# Antibody swaps against a Gimesia monooxygenase

The target is antibiotic biosynthesis monooxygenase from Gimesia: MQETRKTPCYAVIFTSTQTDTQQGYTEMAARMQELAQQQPGFIRMESVRSPEGKGITISYWQDLPSIRGWKENPEHQEAQRLGKQKWYRDFTIEIAKIESVSHFPQD

The starting antibody Fv, numbered sequentially along each chain: VH: QVQLVQSEAEVKKPGSSVKVSCKASGGRFSYSTISWVRQAPGQGLEWMGGILLFFGTTNYAQKFQGRVTITADKSTSTAYMELSSLRSEDTAVYYCARLEPGKGKGKPGDREYWGQGTLVTVSS VL: DIQMTQSPSSLSASVGDRVTITCRASQSISSYVNWYQQKPGKAPKLLIYATSYLQSGVPSRFSGSGSGTDFTLTISSLQPEDFATYYCQQESYRSSTFGQGTKVEIK

This is the structural model for those sequences.
Amino acid sequence: MQETRKTPCYAVIFTSTQTDTQQGYTEMAARMQELAQQQPGFIRMESVRSPEGKGITISYWQDLPSIRGWKENPEHQEAQRLGKQKWYRDFTIEIAKIESVSHFPQD
Amino acid sequence: QVQLVQSEAEVKKPGSSVKVSCKASGGRFSYSTISWVRQAPGQGLEWMGGILLFFGTTNYAQKFQGRVTITADKSTSTAYMELSSLRSEDTAVYYCARLEPGKGKGKPGDREYWGQGTLVTVSS
Amino acid sequence: DIQMTQSPSSLSASVGDRVTITCRASQSISSYVNWYQQKPGKAPKLLIYATSYLQSGVPSRFSGSGSGTDFTLTISSLQPEDFATYYCQQESYRSSTFGQGTKVEIK
């Protein structure tokens, strides 16, 4: 059996819809991306947002304790509080276990 | 390189206030978290409060709520802690500590830096 | 606020000994516990962050573990420079609490 460096791991899927109030959002989002990259157990993240304000951010983590640590980060919690107050109309957070990984093009 | 230099030792009368400064150099001050921690002679460490500079949000330990004020001046990269209504039991060394974001992807944990401490003596 | 109780308050040990210091939270915490070393007249030095992660430049003989209410700092083989006072710290969104300290003395 071949062991790979990428499995198993976990994904946090954050799906959101923005409000019309977006002052300060870009700076906050950039800060959160930078901060997440420094967290224990962080692997990577990807983010997209449509022109209509629907966004999907997927972050990848080594284990569940790492995700819990990120959830409890004081700056992350402050960002979530402000997001609920002014930047997001709604959002959903889903945690998934990655069972396998395939790449194209293949090495 | 990140350094934190605190203001000089002070001797204060009971009932007065003290304001300790913590000047940072290096790093990205506006992205820091600054904490204030004190240590009375022969005693342990006691967290007083802190500020999340990116958001401007302050939090205070319940024991000091109403007596402590933490502020910062981003233009001079200086944080301040003011403690009012001083009592003799407030005699302590007061430290600032700075959590600085790490450099580069994959380096876990932020670097944490401490000032040299400021002795505040409250005597009648 | 959460209280952190360290055990023991002091201990005597010889160079080469395995040393274990425990810290108990007054209620279950999901947040990080940090460990600090302090020598007389000096500011504290971060050893372990996020319960189990070594700070840069800290020797690998230091390790941390725990969850819930019980957390442990271990020094696998005590060295002369390790005689100091050690503090645990919990951090939550709005507050932080240090343990009362454990003084490690030469036997």
């Amino acid at each position: 059996m071949q062991e790979t460096r990428k499995t198993p791991c976990y994904a946090v899927i954050f799906t959101s819809t923005q409000t019309d109030t977006q002052q300060g959002y870009t700076e906050m989002a950039a800060r959160m991306q930078e901060l997440a990259q420094q967290q224990p157990g962080f692997i990577r993240m990807e983010s997209v947002r449509s022109p209509e304000g629907k966004g999907i951010t997927i972050s990848y983590w080594q284990d569940l304790p790492s995700i819990r640590g990120w959830k409890e980060n004081p700056e992350h919690q402050e960002a979530q509080r402000l997001g609920k107050q002014k930047w997001y109309r709604d959002f959903t957070i889903e945690i998934a276990k990655i069972e396998s990984v395939s790449h194209f093009p293949q090495d | 390189q990140v350094q934190l230099v605190q203001s000089e030792a002070e001797v204060k009368k009971p009932g007065s206030s003290v304001k300790v400064s913590c000047k940072a150099s290096g790093g990205r001050f506006s992205y820091s978290t600054i904490s204030w921690v004190r240590q009375a002679p022969g005693q342990g460490l006691e967290w007083m409060g802190g500020i999340l500079l990116f958001f401007g949000t302050t939090n205070y330990a319940q024991k000091f709520q109403g007596r402590v004020t933490i502020t910062a001046d981003k233009s001079t990269s200086t944080a301040y802690m003011e403690l009012s209504s001083l009592r003799s039991e407030d005699t302590a060394v007061y430290y600032c500590a700075r959590l600085e974001p790490g450099k580069g992807k994959g380096k876990p944990g932020d670097r944490e830096y401490w000032g040299q401490g400021t002795l505040v003596t409250v005597s009648s | 606020d959460i209280q952190m109780t360290q055990s023991p308050s002091s201990l005597s040990a010889s160079v080469g000994d395995r040393v274990t210091i425990t810290c108990r939270a007054s209620q279950s915490i999901s947040s990080y516990v940090n460990w600090y070393q302090q020598k007389p007249g000096k500011a504290p030095k971060l050893l372990i962050y996020a319960t189990s992660y070594l700070q840069s430049g800290v020797p690998s003989r230091f390790s941390g573990s725990g969850s819930g209410t019980d957390f442990t700092l271990t020094i696998s083989s005590l060295q002369p420079e390790d005689f100091a006072t050690y503090y645990c710290q919990q951090e939550s969104y709005r507050s932080s609490t240090f343990g009362q300290g454990t003084k490690v003395e030469i036997k």

All structures and effects of sequence changes are computed predictions, not measurements.

## Trial 1: VH Y31D/F54Y/K105Y, VL Y53F

Problem: Categorise these swaps' predicted effect: affinity-enhancing, affinity-reducing, or affinity-neutral.

Solution: Strongly affinity-reducing, as predicted. Originally, VH Y31 (CDR-H1) and F54 (CDR-H2) both lie against target R31, VL Y53 (CDR-L2) touches target P40, and VH K105 (CDR-H3) has no steady partner. The variant finds no reliable pose, and no single swap can be blamed.

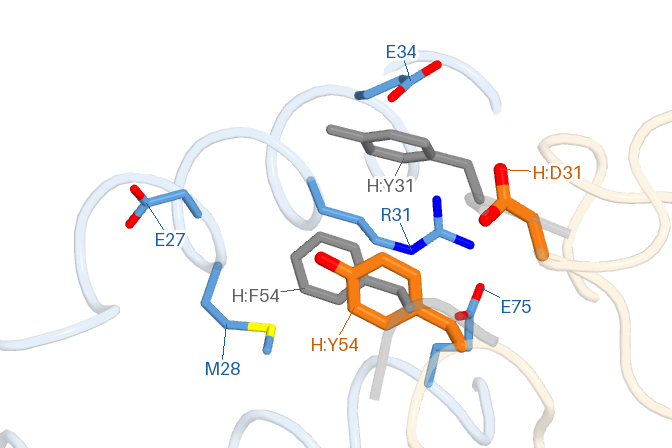
VH F54Y/Y31D near target E27, M28, R31 and E34, with old side chains gray, new ones orange and target residues blue. Dashes in these pictures mark polar contacts in a single prediction; the discussion ignores those that don't recur across predictions.

## Trial 2: VH F54H

Problem: What verdict would you give F54H for predicted binding?

Solution: Very unfavourable; modelled binding drops sharply. The phenyl ring rests on target E27, M28 and R31, whereas histidine yields no dependable placement. A smaller, more polar ring probably suits methionine and the neighbouring aliphatic stems poorly.

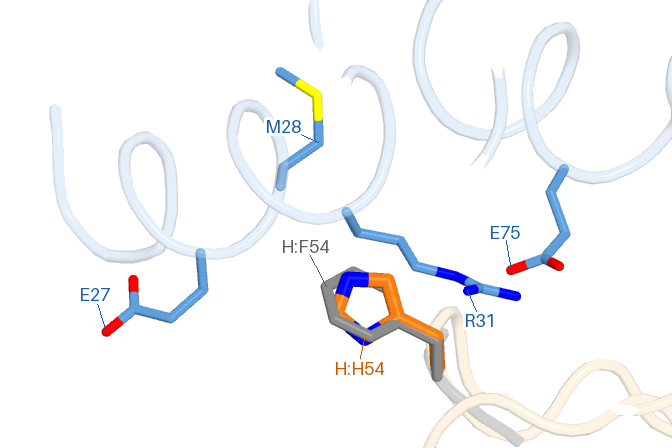
VH F54H overlaid on the earlier pose, beside target E27, M28 and R31.

## Trial 3: VH R28L

Problem: Does R28L weaken predicted binding?

Solution: Yes, predicted binding falls greatly. This CDR-H1 arginine forms a salt bridge with target E34. Leucine cannot pair with a carboxylate, which may explain why the docking becomes uncertain.

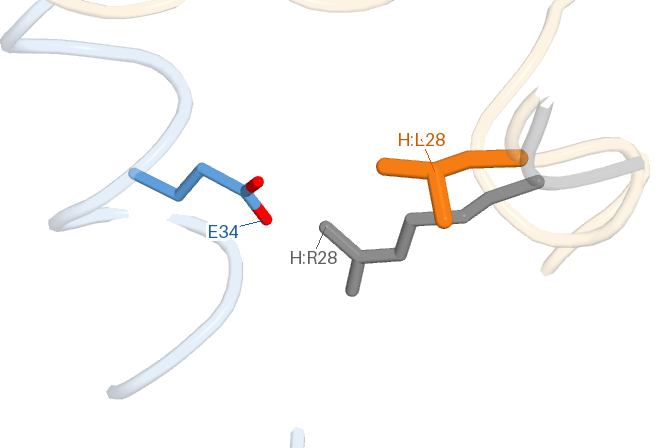
VH R28L overlaid on the earlier pose, beside target E34.

## Trial 4: VH Y31F/F54N/G109T, VL Y93F

Problem: Classify predicted binding after these swaps as increased, decreased, or unchanged.

Solution: Greatly decreased in the prediction, with no settled pose. VH F54 loses its ring, and VL Y93 (CDR-L3) the hydroxyl available for its hydrogen bond to target E78. VH Y31 also loses a hydroxyl, while G109 (CDR-H3), grazing target Q38, gains bulk. Their effects cannot be separated.

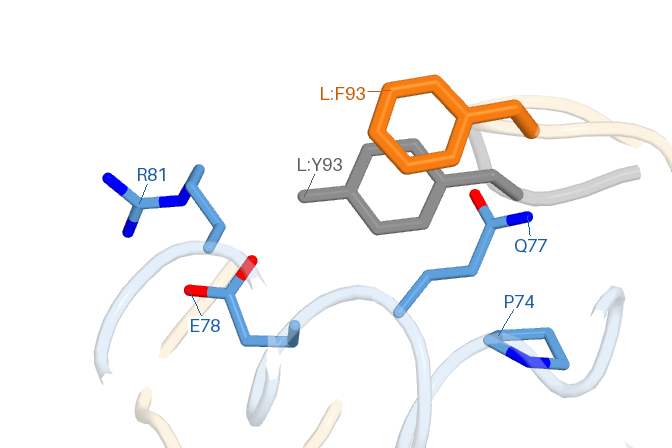
VL Y93F overlaid on the earlier pose, near target P74, Q77, E78 and R81.

## Trial 5: VH R28K/T57Y/K107Q, VL A50L

Problem: Are these swaps predicted to be affinity-enhancing, affinity-reducing, or affinity-neutral?

Solution: Strongly affinity-reducing in the model, without a trustworthy pose. VH R28K keeps its charge, but T57Y (CDR-H2) puts a large ring where threonine hydrogen-bonds to target E78. VH K107 and VL A50 only brush target Q38 and P40, respectively. Crowding is plausible but unproven.

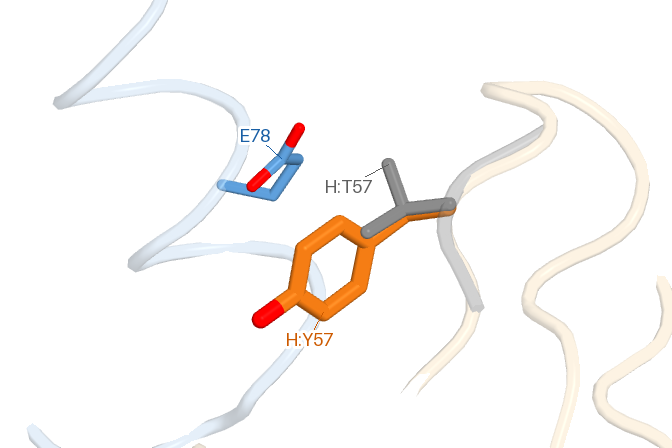
VH T57Y overlaid on the earlier pose, beside target E78.

## Trial 6: VH L52I/P101G/K107I/P108S

Problem: What is your verdict on these swaps for predicted binding?

Solution: Unfavourable; modelled binding goes down and the pose is uncertain. L52 (CDR-H2) sits against target P74 and E75, while the three CDR-H3 residues skim target Q38. Altered branching at 52 could spoil the fit, or losing two prolines could loosen the loop.

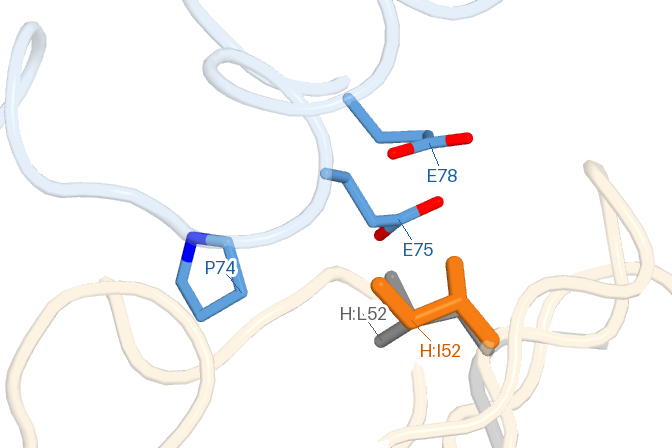
VH L52I near target P74, E75 and E78.

## Trial 7: VH R28K/G109R, VL S31G/Y53T

Problem: Do these swaps weaken predicted binding?

Solution: Yes, the predicted loss is large, and no convincing complex forms. VL S31 (CDR-L1) and Y53 give up the side chains touching target E72 and P40. VH changes alter the salt-bridging residue at 28 and add bulk near target Q38. Any could contribute.

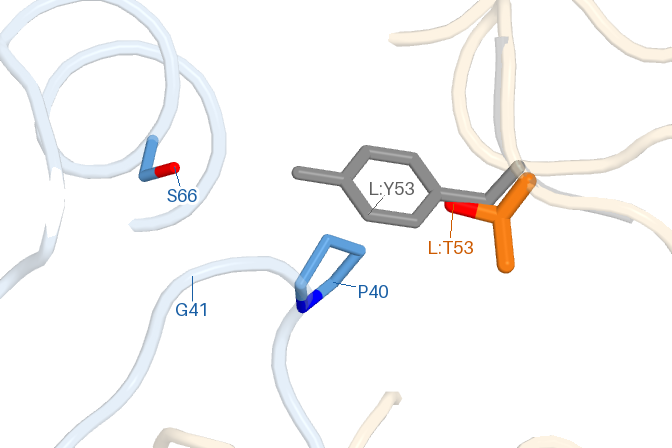
VL Y53T overlaid on the earlier pose, near target P40, G41 and S66.

## Trial 8: VL Y49L

Problem: Classify Y49L's effect on predicted binding: increased, decreased, or unchanged.

Solution: Decreased, in the model. This framework tyrosine leans on target P40, and leucine leaves the placement unresolved. Flat aromatic faces stack well on proline, so hydrophobicity alone may be insufficient.

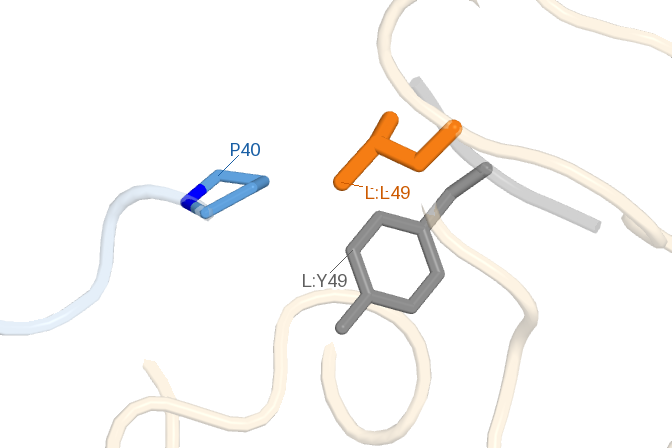
VL Y49L beside target P40.

## Trial 9: VH P101Y

Problem: Categorise P101Y's predicted effect: affinity-enhancing, affinity-reducing, or affinity-neutral.

Solution: Affinity-enhancing, by prediction. The CDR-H3 proline only grazes target R31 and Q38, whereas tyrosine settles against L35 and Q38. Its larger ring probably covers hydrophobic surface that proline cannot reach. This becomes the best design so far.

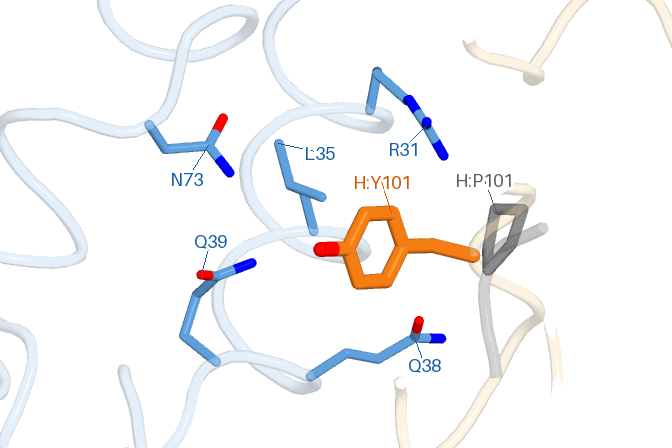
VH P101Y among target R31, L35, Q38, Q39 and N73.

## Trial 10: VH T57I

Problem: What verdict would you give T57I for predicted binding?

Solution: Very unfavourable; modelled binding falls steeply, with no reliable pose. Threonine both touches and hydrogen-bonds to target E78. Isoleucine is similarly branched but lacks a hydroxyl, suggesting that this carboxylate needs a compact donor.

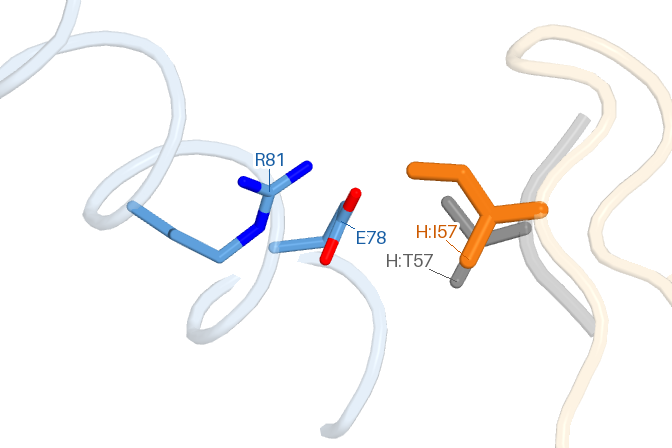
VH T57I overlaid on the earlier pose, near target E78 and R81.

## Trial 11: VH F55Y

Problem: Does F55Y weaken predicted binding?

Solution: Yes, the predicted loss is severe. This CDR-H2 ring nestles among target M28, M32, E75, E78, A79 and L82. Tyrosine gives no secure pose, probably because this largely hydrophobic pocket cannot accommodate an added hydroxyl.

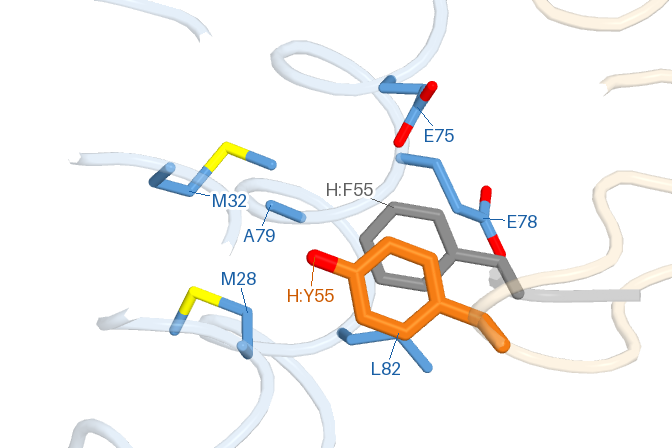
VH F55Y among target M28, M32, E75, E78, A79 and L82.

## Trial 12: VH Y101F

Problem: Is predicted binding increased, decreased, or unchanged by Y101F?

Solution: Greatly decreased in the model, and the docking turns uncertain. Phenylalanine retains the ring that meets target L35 and Q38, so those contacts do not explain the loss. The hydroxyl appears to matter.

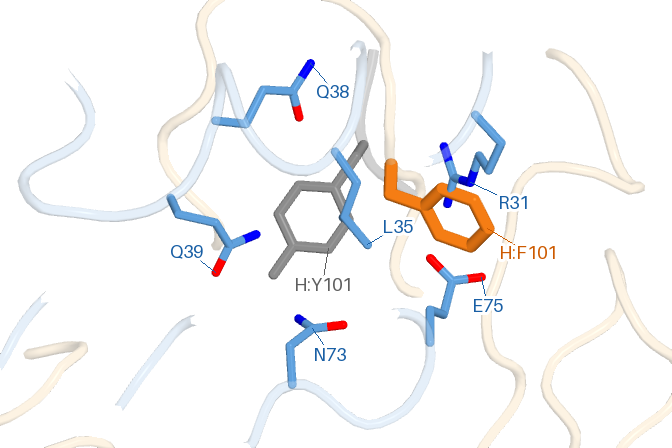
VH Y101F overlaid on the earlier pose, near target L35, Q38 and N73.

## Trial 13: VH D110W

Problem: Is D110W predicted to be affinity-enhancing, affinity-reducing, or affinity-neutral?

Solution: Affinity-enhancing in the model. Neither residue at this CDR-H3 position steadily touches the target. Elsewhere, VH Y101 gains a hydrogen bond to target N73 and VL Y32 one to Q39, while VL A50 leaves P40. The benefit may come indirectly from reshaping the loop. D110W joins P101Y in the best design so far.

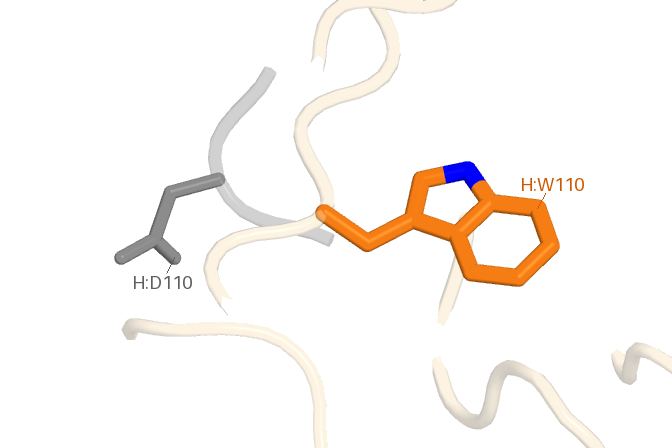
VH D110W with the old binder overlaid on the new pose and no target residue close enough to draw.

## Trial 14: VH Y31E

Problem: How would you judge Y31E for predicted binding?

Solution: Very unfavourable; modelled binding drops sharply. Glutamate keeps the backbone hydrogen bond to target R31 and replaces ring packing with a salt bridge, but approaches the like-charged target E34. VH F55 also loses target M28, and VL Y93 loses P74. Repulsion and lost packing probably outweigh the new pairing.

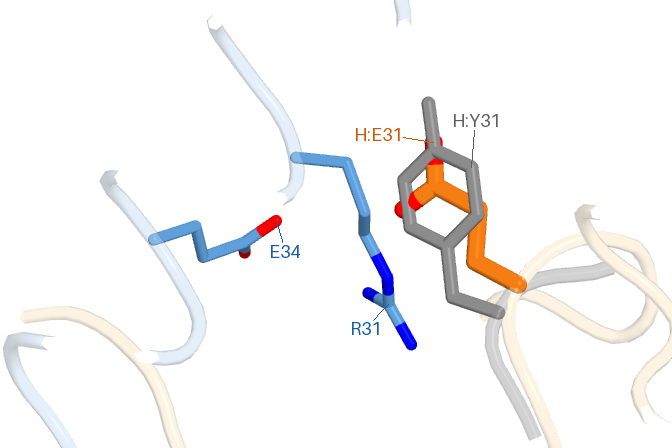
VH Y31E beside target R31 and E34.

## Trial 15: VH F54W

Problem: Does F54W weaken predicted binding?

Solution: Yes, predicted binding is far weaker. Tryptophan still touches target E27, M28 and R31. However, VH Y101 loses its hydrogen bond to target N73, while VL A50 regains P40. The larger ring may shift the antibody; alongside F54H, this suggests a site fitted to phenylalanine.

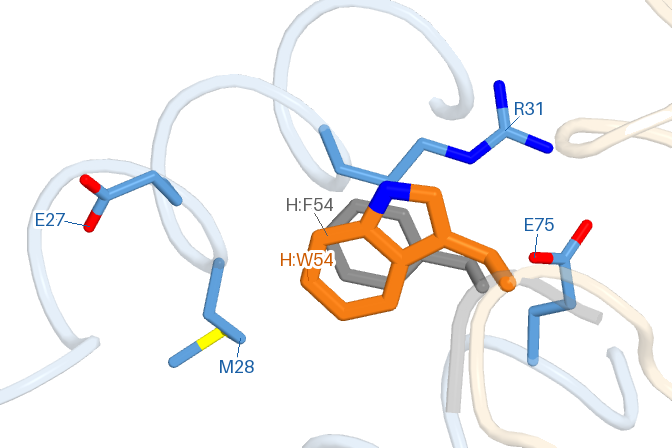
VH F54W beside target E27, M28 and R31.

## Trial 16: VH Y31R

Problem: Classify Y31R's effect on predicted binding: increased, decreased, or unchanged.

Solution: Decreased, in the prediction. Arginine preserves the packing and backbone hydrogen bond with target R31 and adds a salt bridge to target E34. Yet it brings two positive charges together, and VL Y32 loses its bond to target Q39. Either charge at VH 31 meets a repelling neighbour, which may favour neutral tyrosine.

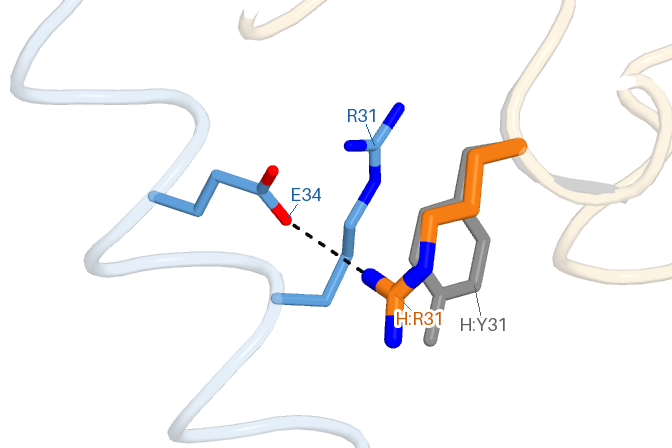
VH Y31R beside target R31 and E34.

## Trial 17: VH R28L

Problem: Categorise R28L's predicted effect with P101Y/D110W present: affinity-enhancing, affinity-reducing, or affinity-neutral.

Solution: Strongly affinity-reducing in the model, again without a dependable pose. Arginine now sits near the like-charged target R31, but its salt bridge to E34 apparently outweighs that cost.

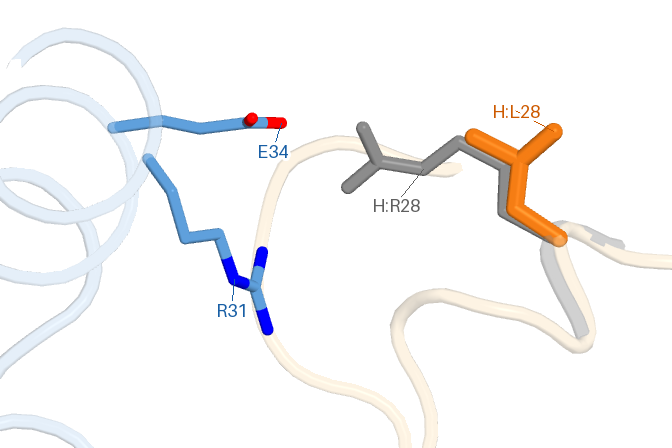
VH R28L near target R31 and E34.

## Trial 18: VH T58A/E100D, VL E91I/Y93S

Problem: What verdict would you give these swaps for predicted binding?

Solution: Very favourable; modelled binding rises greatly, and all four are kept. VH 58 (CDR-H2) and 100 (CDR-H3) make no steady contact before or after. In CDR-L3, I91 newly brushes target P74, while S93 keeps Q77 but gives up tyrosine's contacts with P74 and E78.

Elsewhere, VH K103 and K105 gain packing on target E34 and Q37, and VH W110 hydrogen-bonds to the target Q38 backbone. VH Y101 loses Q38, and VL Y32 loses its bond to Q39. CDR-H3 may be better seated, but no single swap can be credited.

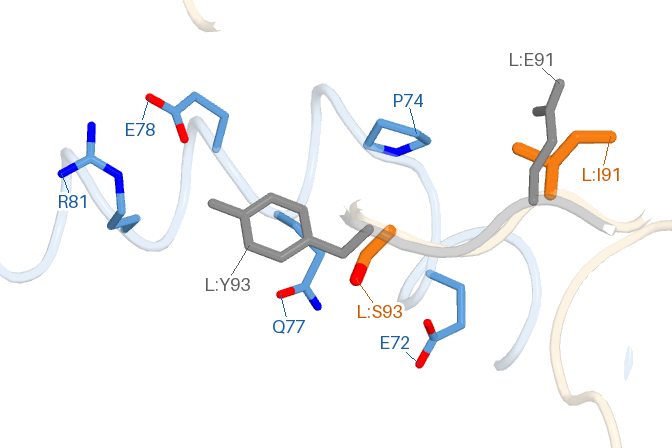
VL Y93S/E91I near target E72, P74, Q77, E78 and R81.

## The resulting design

The best design overall carries VH T58A/E100D/P101Y/D110W and VL E91I/Y93S, with a confidently modelled interface and far better predicted binding than the start.

Its sequence: VH: QVQLVQSEAEVKKPGSSVKVSCKASGGRFSYSTISWVRQAPGQGLEWMGGILLFFGTANYAQKFQGRVTITADKSTSTAYMELSSLRSEDTAVYYCARLDYGKGKGKPGWREYWGQGTLVTVSS VL: DIQMTQSPSSLSASVGDRVTITCRASQSISSYVNWYQQKPGKAPKLLIYATSYLQSGVPSRFSGSGSGTDFTLTISSLQPEDFATYYCQQISSRSSTFGQGTKVEIK

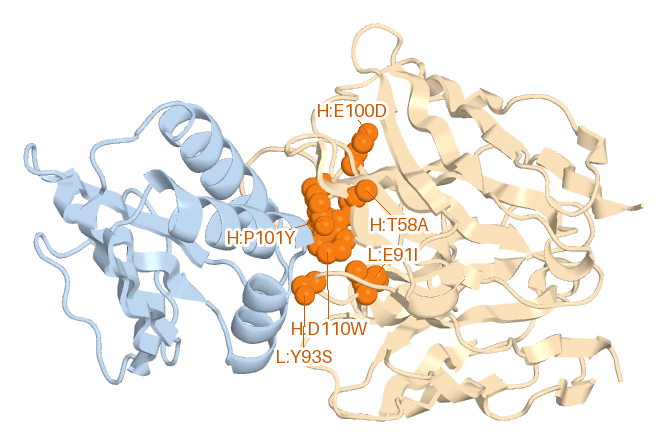
The whole final complex, with the target pale blue, the binder pale orange and changed side chains as orange spheres.

## What this target wants

The predictions favour phenylalanine at VH 54 against target M28 and R31, and at VH 55 in the pocket lined by M32, A79 and L82. They favour arginine at VH 28 for target E34, threonine's hydroxyl at VH 57 for E78, and neutral tyrosine at VH 31 against R31.

In CDR-H3, they favour tyrosine at 101, covering target L35 and hydrogen-bonding to N73, and tryptophan at 110, which ends up beside target Q38 and P40. Tyrosine is preferred to leucine at VL 49, whereas VL 93 can be small, at least alongside its accompanying swaps.

The predictions argue against either charge at VH 31, more polar or larger rings at VH 54, a hydroxyl at VH 55, and removing the polar groups at VH 28, 57 or 101.